Minibinder mutations at a helical site on Cmr5

The site on Cmr5, a bacterial CRISPR type III-B/RAMP module-associated protein, posed a problem of mixed chemistry. Its largely helical surface set nonpolar side chains among lysines, glutamates and an arginine, so a binder had to cover greasy patches while accommodating charges of both signs.

Target sequence: MNKIKTLNQERASFVLSKIEEVKTKGKKYQEKFKTNAKRLSSLIISNGLLPTLAFLKSSSDRKPVYDVLDEWLKNKRFCQNDALAELLNSDAVKLRLVTMEALEFANWLKRIVEVEMEK

Starting minibinder, 78 residues: SDEDDDPYVKGFSPKAKKFYFTLMDMMGGQQAIDFLADQLRKHPNNPLAKMWKKVLVALLKRAYGKDWKKKYEELMKQ

In silico complex, binder last:
Amino acid sequence: MNKIKTLNQERASFVLSKIEEVKTKGKKYQEKFKTNAKRLSSLIISNGLLPTLAFLKSSSDRKPVYDVLDEWLKNKRFCQNDALAELLNSDAVKLRLVTMEALEFANWLKRIVEVEMEK
Amino acid sequence: SDEDDDPYVKGFSPKAKKFYFTLMDMMGGQQAIDFLADQLRKHPNNPLAKMWKKVLVALLKRAYGKDWKKKYEELMKQ
Repeated sequence: MNKIKTLNQERASFVLSKIEEVKTKGKKYQEKFKTNAKRLSSLIISNGLLPTLAFLKSSSDRKPVYDVLDEWLKNKRFCQNDALAELLNSDAVKLRLVTMEALEFANWLKRIVEVEMEK
Repeated sequence: SDEDDDPYVKGFSPKAKKFYFTLMDMMGGQQAIDFLADQLRKHPNNPLAKMWKKVLVALLKRAYGKDWKKKYEELMKQ
């Protein structure tokens, strides 16, 4: 039957839930989240996952997007702990696999933000 | 545009149209149906549920034609 969800269904569900949480915050929080969420995919493509994680974690304005991605990676068991710390110590195969997933997730985050947080 | 001419979303708000086409693009019709049905079952009181239902009904009409209502009832019972 239809009890098994595809990974895209899970990505969409998780992203929608997180954006609903973001919508309960103040306007400045929402604008910073929107801006950084829409940048996530291009940051990963341009700089790689590790520099992107460090960049996101380094600022309170960007940290909410770090936390969303970090929670997703834990939920899918790509990481057990803080993503930046764990992936700095991982081998190249794991880093590549997690990067591919982070890109798929980032794409969903951008698209749902564009639906739910733009006019 | 081609999205504005789609009969299944005629009269939809810009947000609802964008959501419909985003789901079609990102996961395809059948996955979008399953996704929205799951969202409605789990979160019937979500402020977005009316829009989710409208988009789901449009997807079902496209996929199942006149049988859309029977399929909707099946999905909501899961």

In the starting model, binder helix 1 laid F19 against target V115, T22 against target R111, and L23, M26 and M27 around target W108. Helix 2 ran along the target stretch from K5 to S13, and helix 3 reached target L16 and E20. All structures and binding effects here were computed, and only experiments could confirm them. Each design was made by mutating the running best, initially the starting binder.

Design 1. D25→E was predicted to be neutral. The aspartate, in binder helix 1, had formed a salt bridge with target R111, and glutamate kept it. The position apparently tolerated an extra methylene as long as a carboxylate still reached the arginine. The starting binder remained the running best.

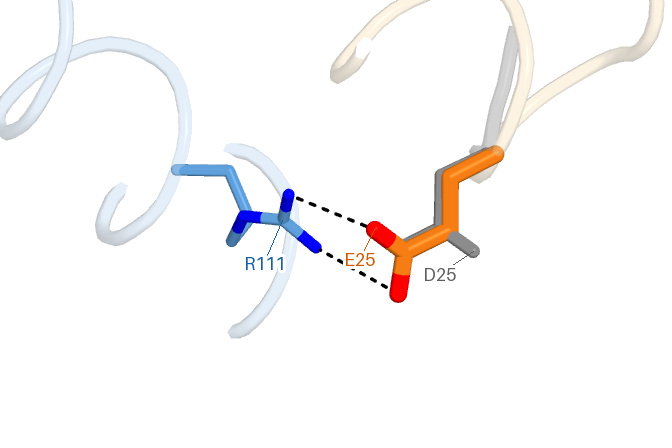
D25→E beside target R111, with the old side chain in gray, the new one in orange and the target in blue. Throughout, dashed lines are the polar contacts of just the one model drawn; the text counts only contacts that most of the models share.

Design 2. Q31→S + F35→Y + K42→H was predicted to be strongly deleterious and was dropped. In binder helix 2, Q31 had hydrogen-bonded to target T6, F35 had covered target Q9, A12 and S13, and K42 had sat near target K5. The mutant could not be placed reliably on the target. A shorter reach at 31 or an added hydroxyl at 35 might have hurt, but their effects could not be separated.

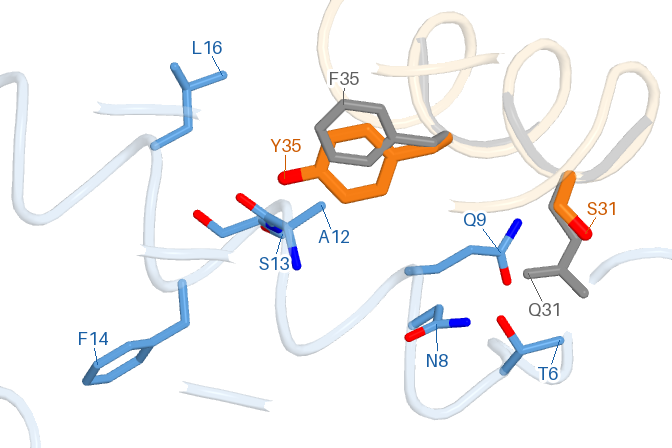
F35→Y and Q31→S overlaid on the earlier pose, with target residues including T6, Q9, A12 and S13.

Design 3. For M76→L, the prediction was neutral. Neither methionine nor leucine at this helix 4 position made lasting contact with the target, consistent with a mild hydrophobic exchange outside the interface. M76 was retained.

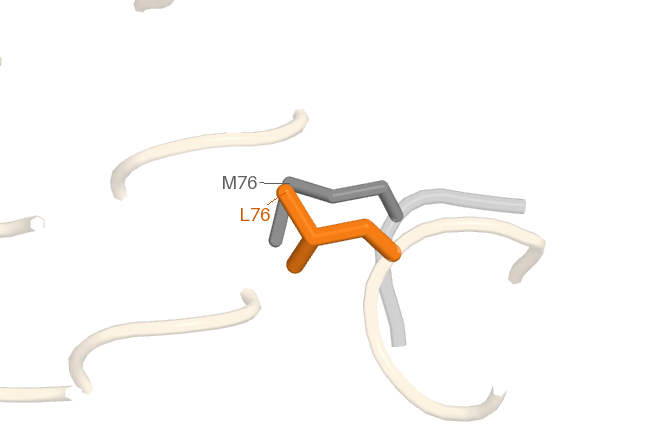
M76→L, with no target residue near enough to draw.

Design 4. D25→T came out as strongly deleterious in the prediction. Threonine, uncharged and branched, lost the salt bridge to target R111 and found no steady partner. Elsewhere, binder K15 lost its salt bridge and packing with target E116 and moved away from target K23. New contacts of binder Q39 with target L16 and binder L48 with target E116 evidently did not compensate. The carboxylate seemed to help seat helix 1, and D25 stayed.

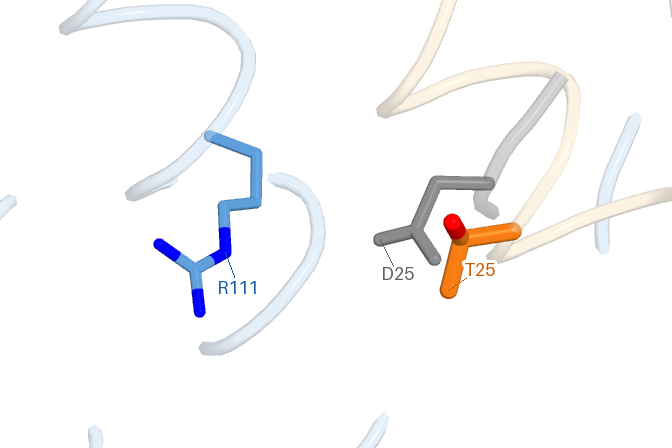
D25→T shown with target R111.

Design 5. D25→W was predicted to be strongly deleterious and was discarded. A bulky indole replaced the acid that had paired with target R111, and no dependable binding mode emerged. Tryptophan can stack against arginine, but the results with glutamate, threonine and tryptophan together suggested that this position needed a negative charge.

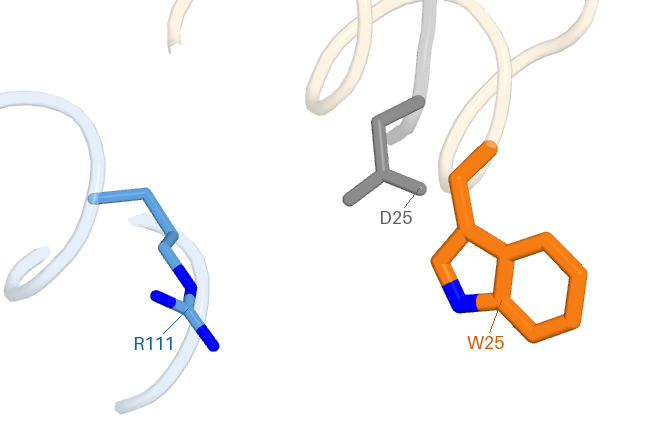
D25→W and target R111.

Design 6. The predicted effect of K42→Y was neutral. The helix 2 lysine had placed its positive charge near target K5, whereas tyrosine made no persistent target contact. Removing a likely repulsion brought no net gain here, for reasons the contacts did not reveal, and the running best was unchanged.

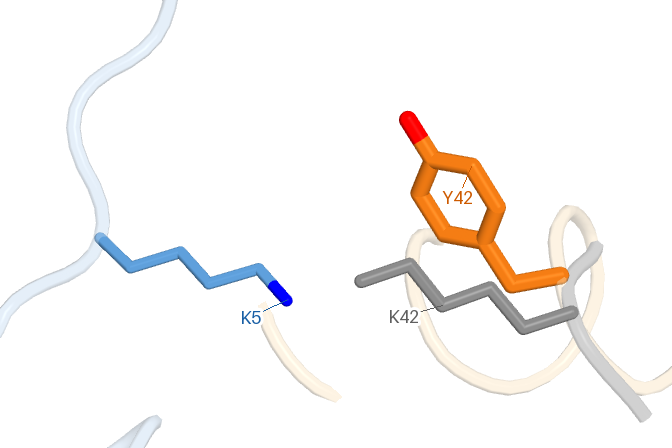
K42→Y shown with target K5.

Design 7. K18→F was predicted to be strongly deleterious. From helix 1, the lysine had lain against target E114 and V115 and donated a hydrogen bond to the backbone of that glutamate. Phenylalanine offered nonpolar surface but no side-chain donor, which may explain why the mutant had no well-defined placement. K18 was kept.

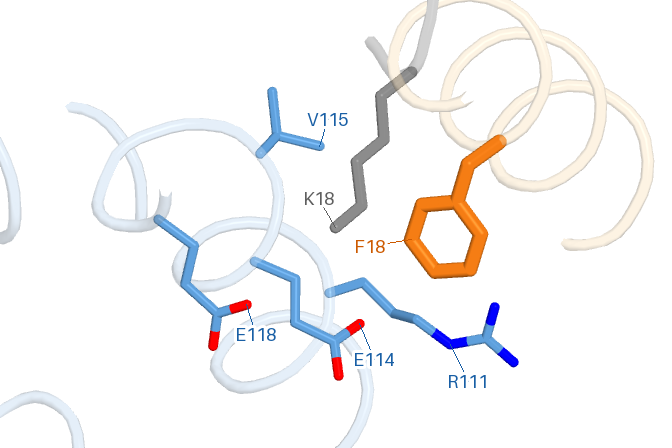
K18→F with target R111, E114, V115 and E118.

Design 8. Together, F35→H + Q39→R + L48→F were predicted to be strongly deleterious, and none was kept. Binder F35 had rested on target Q9, A12 and S13, binder Q39 had hydrogen-bonded to target S13, and L48 in helix 3 had touched target E20. The new complex was too uncertain to interpret. A more polar ring at 35 and bulkier side chains at 39 and 48 were all possible causes.

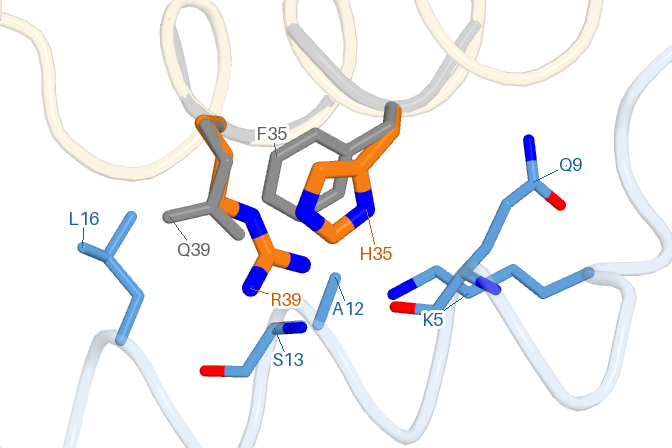
F35→H and Q39→R overlaid on the earlier pose, with target K5, Q9, A12, S13 and L16.

Design 9. F19→N + Q31→N + W52→N was predicted to be strongly deleterious and was set aside. The original side chains had met target V115, T6 and L16, respectively. The binder now adopted a different pose, in which its N19 hydrogen-bonded to target R96, its N31 grazed target K76 and R77, and its N52 brushed target M100. Trading aromatics for small amides plausibly removed packing that held the original pose, although no mutation was tested alone.

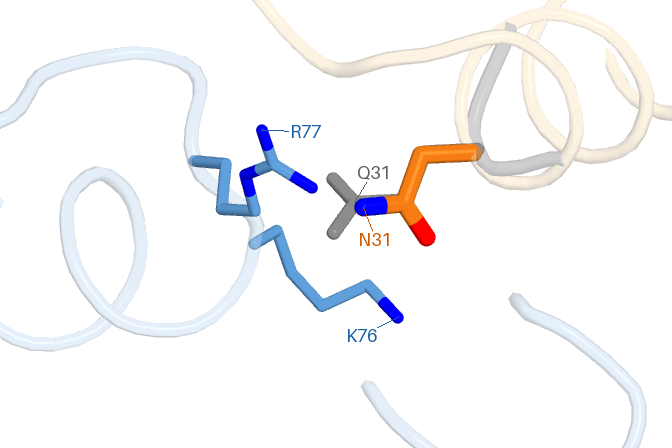
Q31→N with target K76 and R77, the earlier binder superimposed on this design's pose.

Design 10. The prediction for K15→E + Q31→A + D34→N was strongly deleterious. Binder K15 had lain near target K23 but had also formed a salt bridge with target E116, so reversing its charge risked exchanging one repulsion for another. Alanine could not reproduce the hydrogen bond from binder Q31 to target T6, while binder D34 had only skimmed target Q9. With no trustworthy pose, the cause remained unresolved, and the set was dropped.

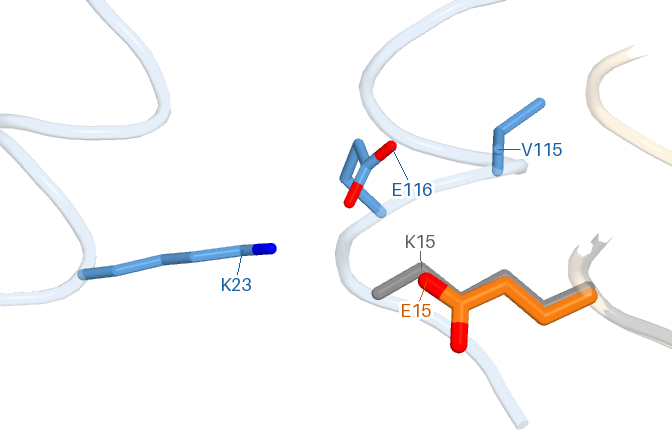
K15→E overlaid on the earlier pose, with target K23, V115 and E116.

Design 11. K42→N was predicted to be beneficial. Asparagine removed the positive charge near target K5 without making a steady target contact itself. Relief of repulsion may have contributed, but it could not be the whole explanation, since tyrosine had removed the same charge to no advantage. Perhaps a small polar side chain suited this part of helix 2 better than a large ring. This design became the running best.

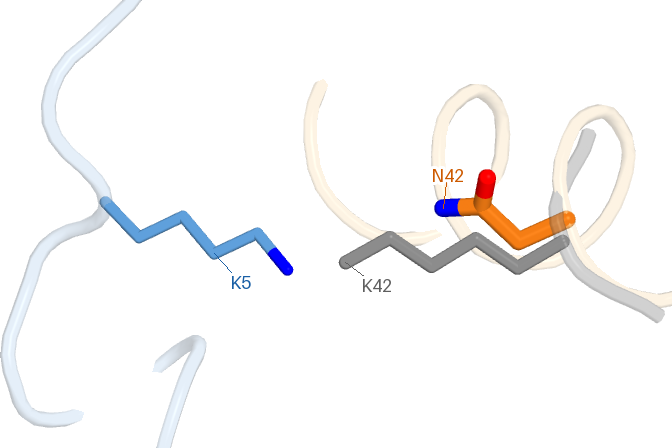
K42→N shown with target K5.

Design 12. F19→Y + M26→A + D34→I was predicted to be strongly deleterious and was not carried forward. Binder M26 had nestled against target N107, W108 and R111, a space that alanine would leave largely empty. The other mutations added a hydroxyl to the ring touching target V115 and put a nonpolar group at the margin near target Q9. No reliable pose was found, and lost methionine packing was a plausible but unproven cause.

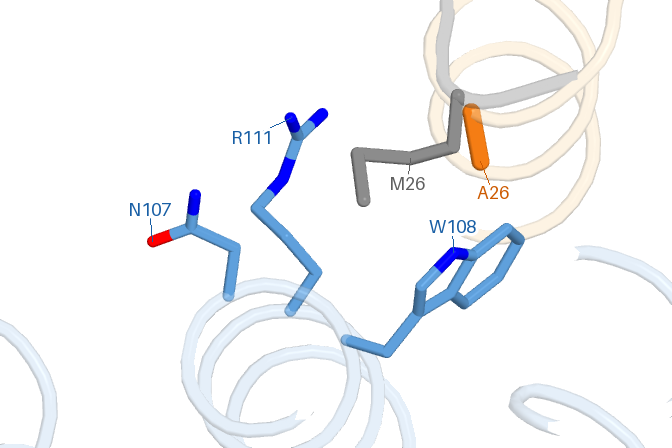
M26→A overlaid on the earlier pose, with target N107, W108 and R111.

Design 13. For L48→Q, the predicted effect was beneficial. In the running best, this helix 3 leucine lay against target E116, rather than target E20 as at the start. Glutamine turned that contact into a hydrogen bond. A neutral amide can donate to a carboxylate, probably making it a better neighbour than a hydrocarbon. The new running best carried Q48 along with N42.

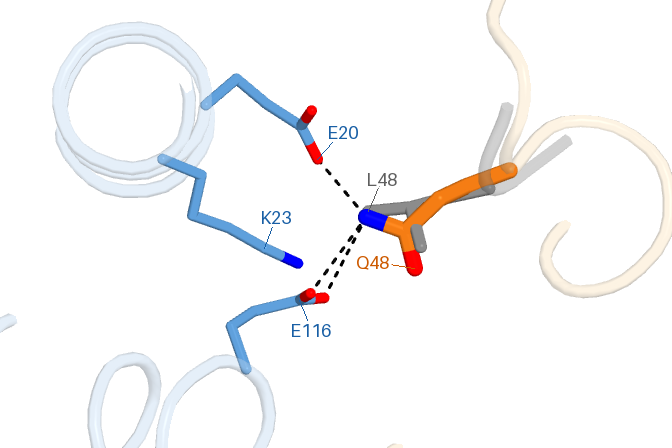
L48→Q with target E20, K23 and E116.

Design 14. F19→H + F35→Y + R41→Q was predicted to be strongly deleterious. Binder F19 had covered target V115, binder F35 had covered target A12 and S13, and binder R41 had only just reached target N2. Making both rings more polar may have spoiled their packing, but the mutant's placement was too doubtful to show this. The running best stood.

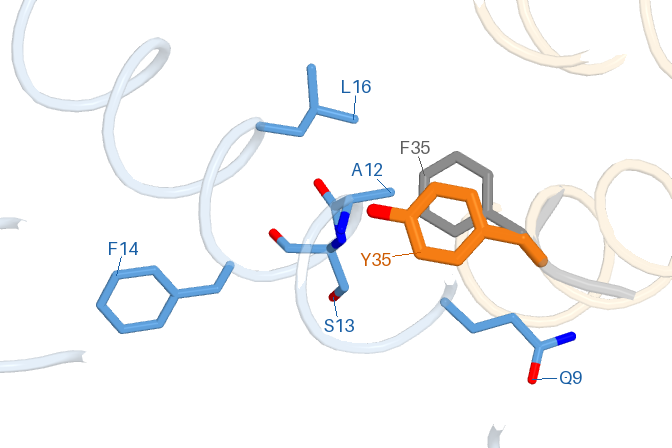
F35→Y overlaid on the earlier pose, with target Q9, A12, S13, F14 and L16.

Design 15. D2→N + M24→K + K77→A was predicted to be beneficial. These binder positions lay in a loop, helix 1 and helix 4, respectively, and none engaged the target steadily before or after mutation. The contacts therefore did not explain the gain. An effect on the binder's own fold or charge distribution was possible, with no way to credit an individual mutation. All three entered the running best.

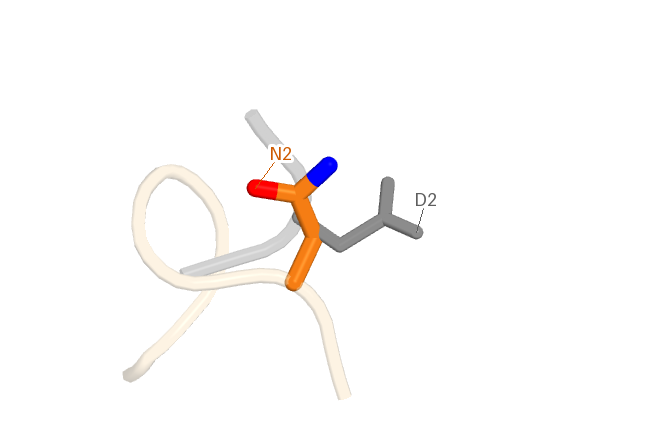
D2→N, with no target residue near enough to draw.

Design 16. Q48→E was predicted to be strongly deleterious. Glutamine had hydrogen-bonded to target E116, whereas glutamate formed a salt bridge with target R96 in a different pose. The two side chains are nearly the same size, so the likely problem was replacing a donor with a negative charge beside a target acid. A new salt bridge did not by itself signal a better design, and Q48 was retained.

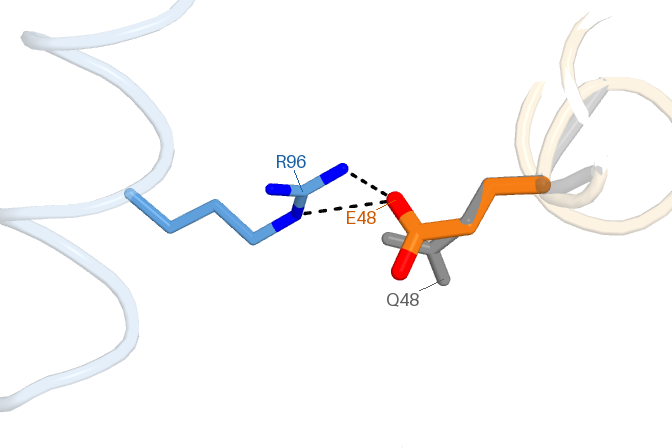
Q48→E with target R96, the earlier binder superimposed on this design's pose.

Design 17. F35→Y had a strongly deleterious predicted effect and was rejected. Phenylalanine had sat on target A12 and S13. In a rearranged complex, tyrosine lay against target L7, F78 and E101, hydrogen-bonding to both the side chain and backbone of that glutamate. The original patch may have lacked room or a partner for the hydroxyl. This mutation could thus have been enough to harm designs 2 and 14, though that did not clear their other mutations.

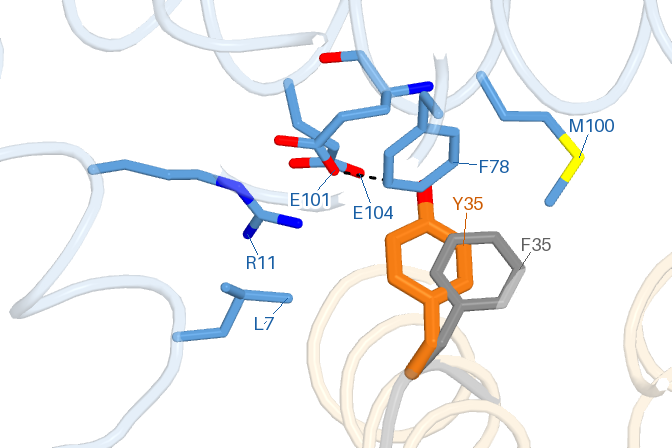
F35→Y with target residues including L7, F78 and E101, the earlier binder superimposed on this design's pose.

Design 18. T22→N was predicted to be strongly deleterious. In the running best, this helix 1 threonine fitted against target R111 and V115. Asparagine instead met target V93 in another pose. Loss of threonine's methyl group and compact branched shape may have unsettled the close packing, and T22 was kept.

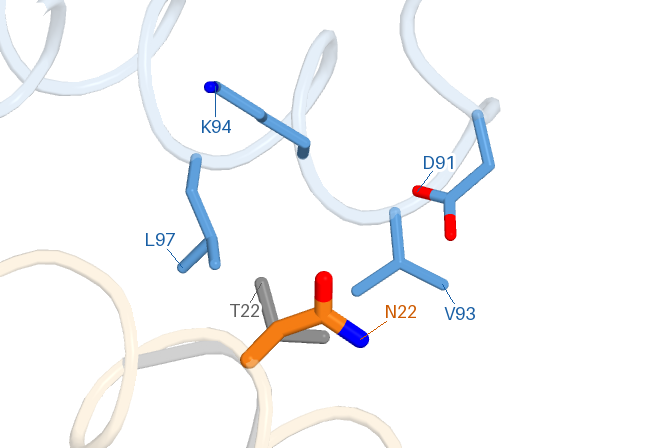
T22→N with target D91, V93, K94 and L97, the earlier binder superimposed on this design's pose.

Design 19. M26→L + Q31→N + N46→E was predicted to be strongly deleterious and was discarded. No credible pose emerged, so only the old contacts offered clues. Branched leucine might not have fitted target N107, W108 and R111 as flexible methionine had. Shortening binder Q31 threatened its hydrogen bond to target T6. Binder loop residue N46 had hydrogen-bonded to target E20, which a glutamate would tend to repel. Any of these could have contributed.

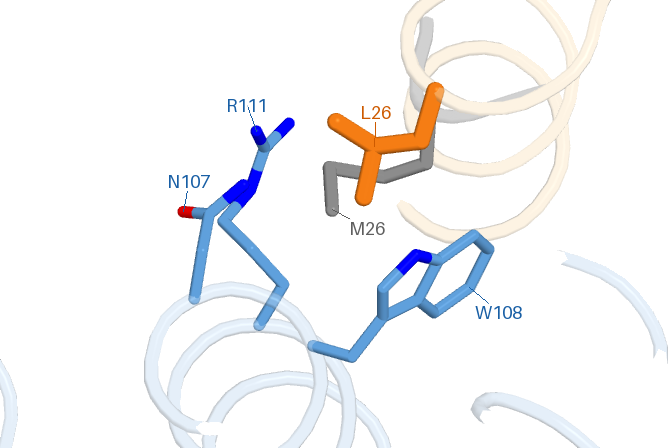
M26→L with target N107, W108 and R111.

The overall best was design 15, which carried D2→N + M24→K + K42→N + L48→Q + K77→A. It was predicted to be far better than the starting binder, and its interface was modelled with confidence.

Final sequence: SNEDDDPYVKGFSPKAKKFYFTLKDMMGGQQAIDFLADQLRNHPNNPQAKMWKKVLVALLKRAYGKDWKKKYEELMAQ

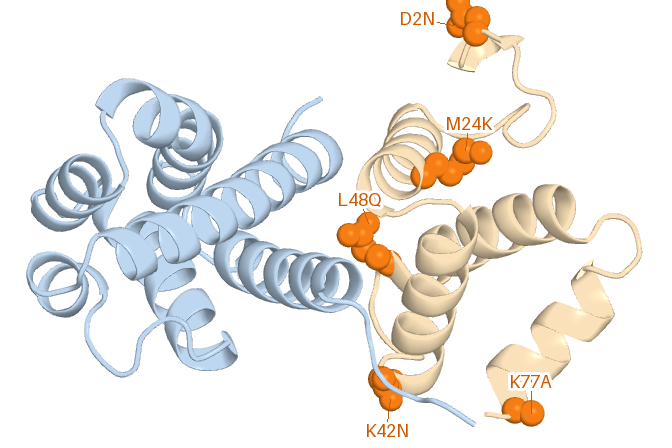
The final complex, with the target in pale blue, the binder in pale orange and side chains that differ from the start as orange spheres.

Against this target, the predictions favored keeping the packing of binder helix 1: L23, M26 and M27 around target W108, and F19 and a compact T22 against target V115. They also favored an acid at binder 25, either aspartate or glutamate, for target R111, and a lysine at binder 18 for the backbone of target E114. In helix 2, phenylalanine was preferred to tyrosine at 35, over target A12 and S13. The final model further paired binder K15, Q31, D38, Q39, N46 and W52 with target E116, T6, K5, S13, E20 and L16, respectively. Those binder positions, like 19, 23, 26 and 27, were never mutated alone, so their needs were less certain.

Around that core, the predictions favored neutral amides near target charges: asparagine at binder 42 in place of the lysine near target K5, and glutamine at binder 48 as a donor to target E116. They argued against removing the charge at 25, placing an acid at 48, exchanging the lysine at 18 for a nonpolar ring, or adding polarity to the packed side chains at 22 and 35.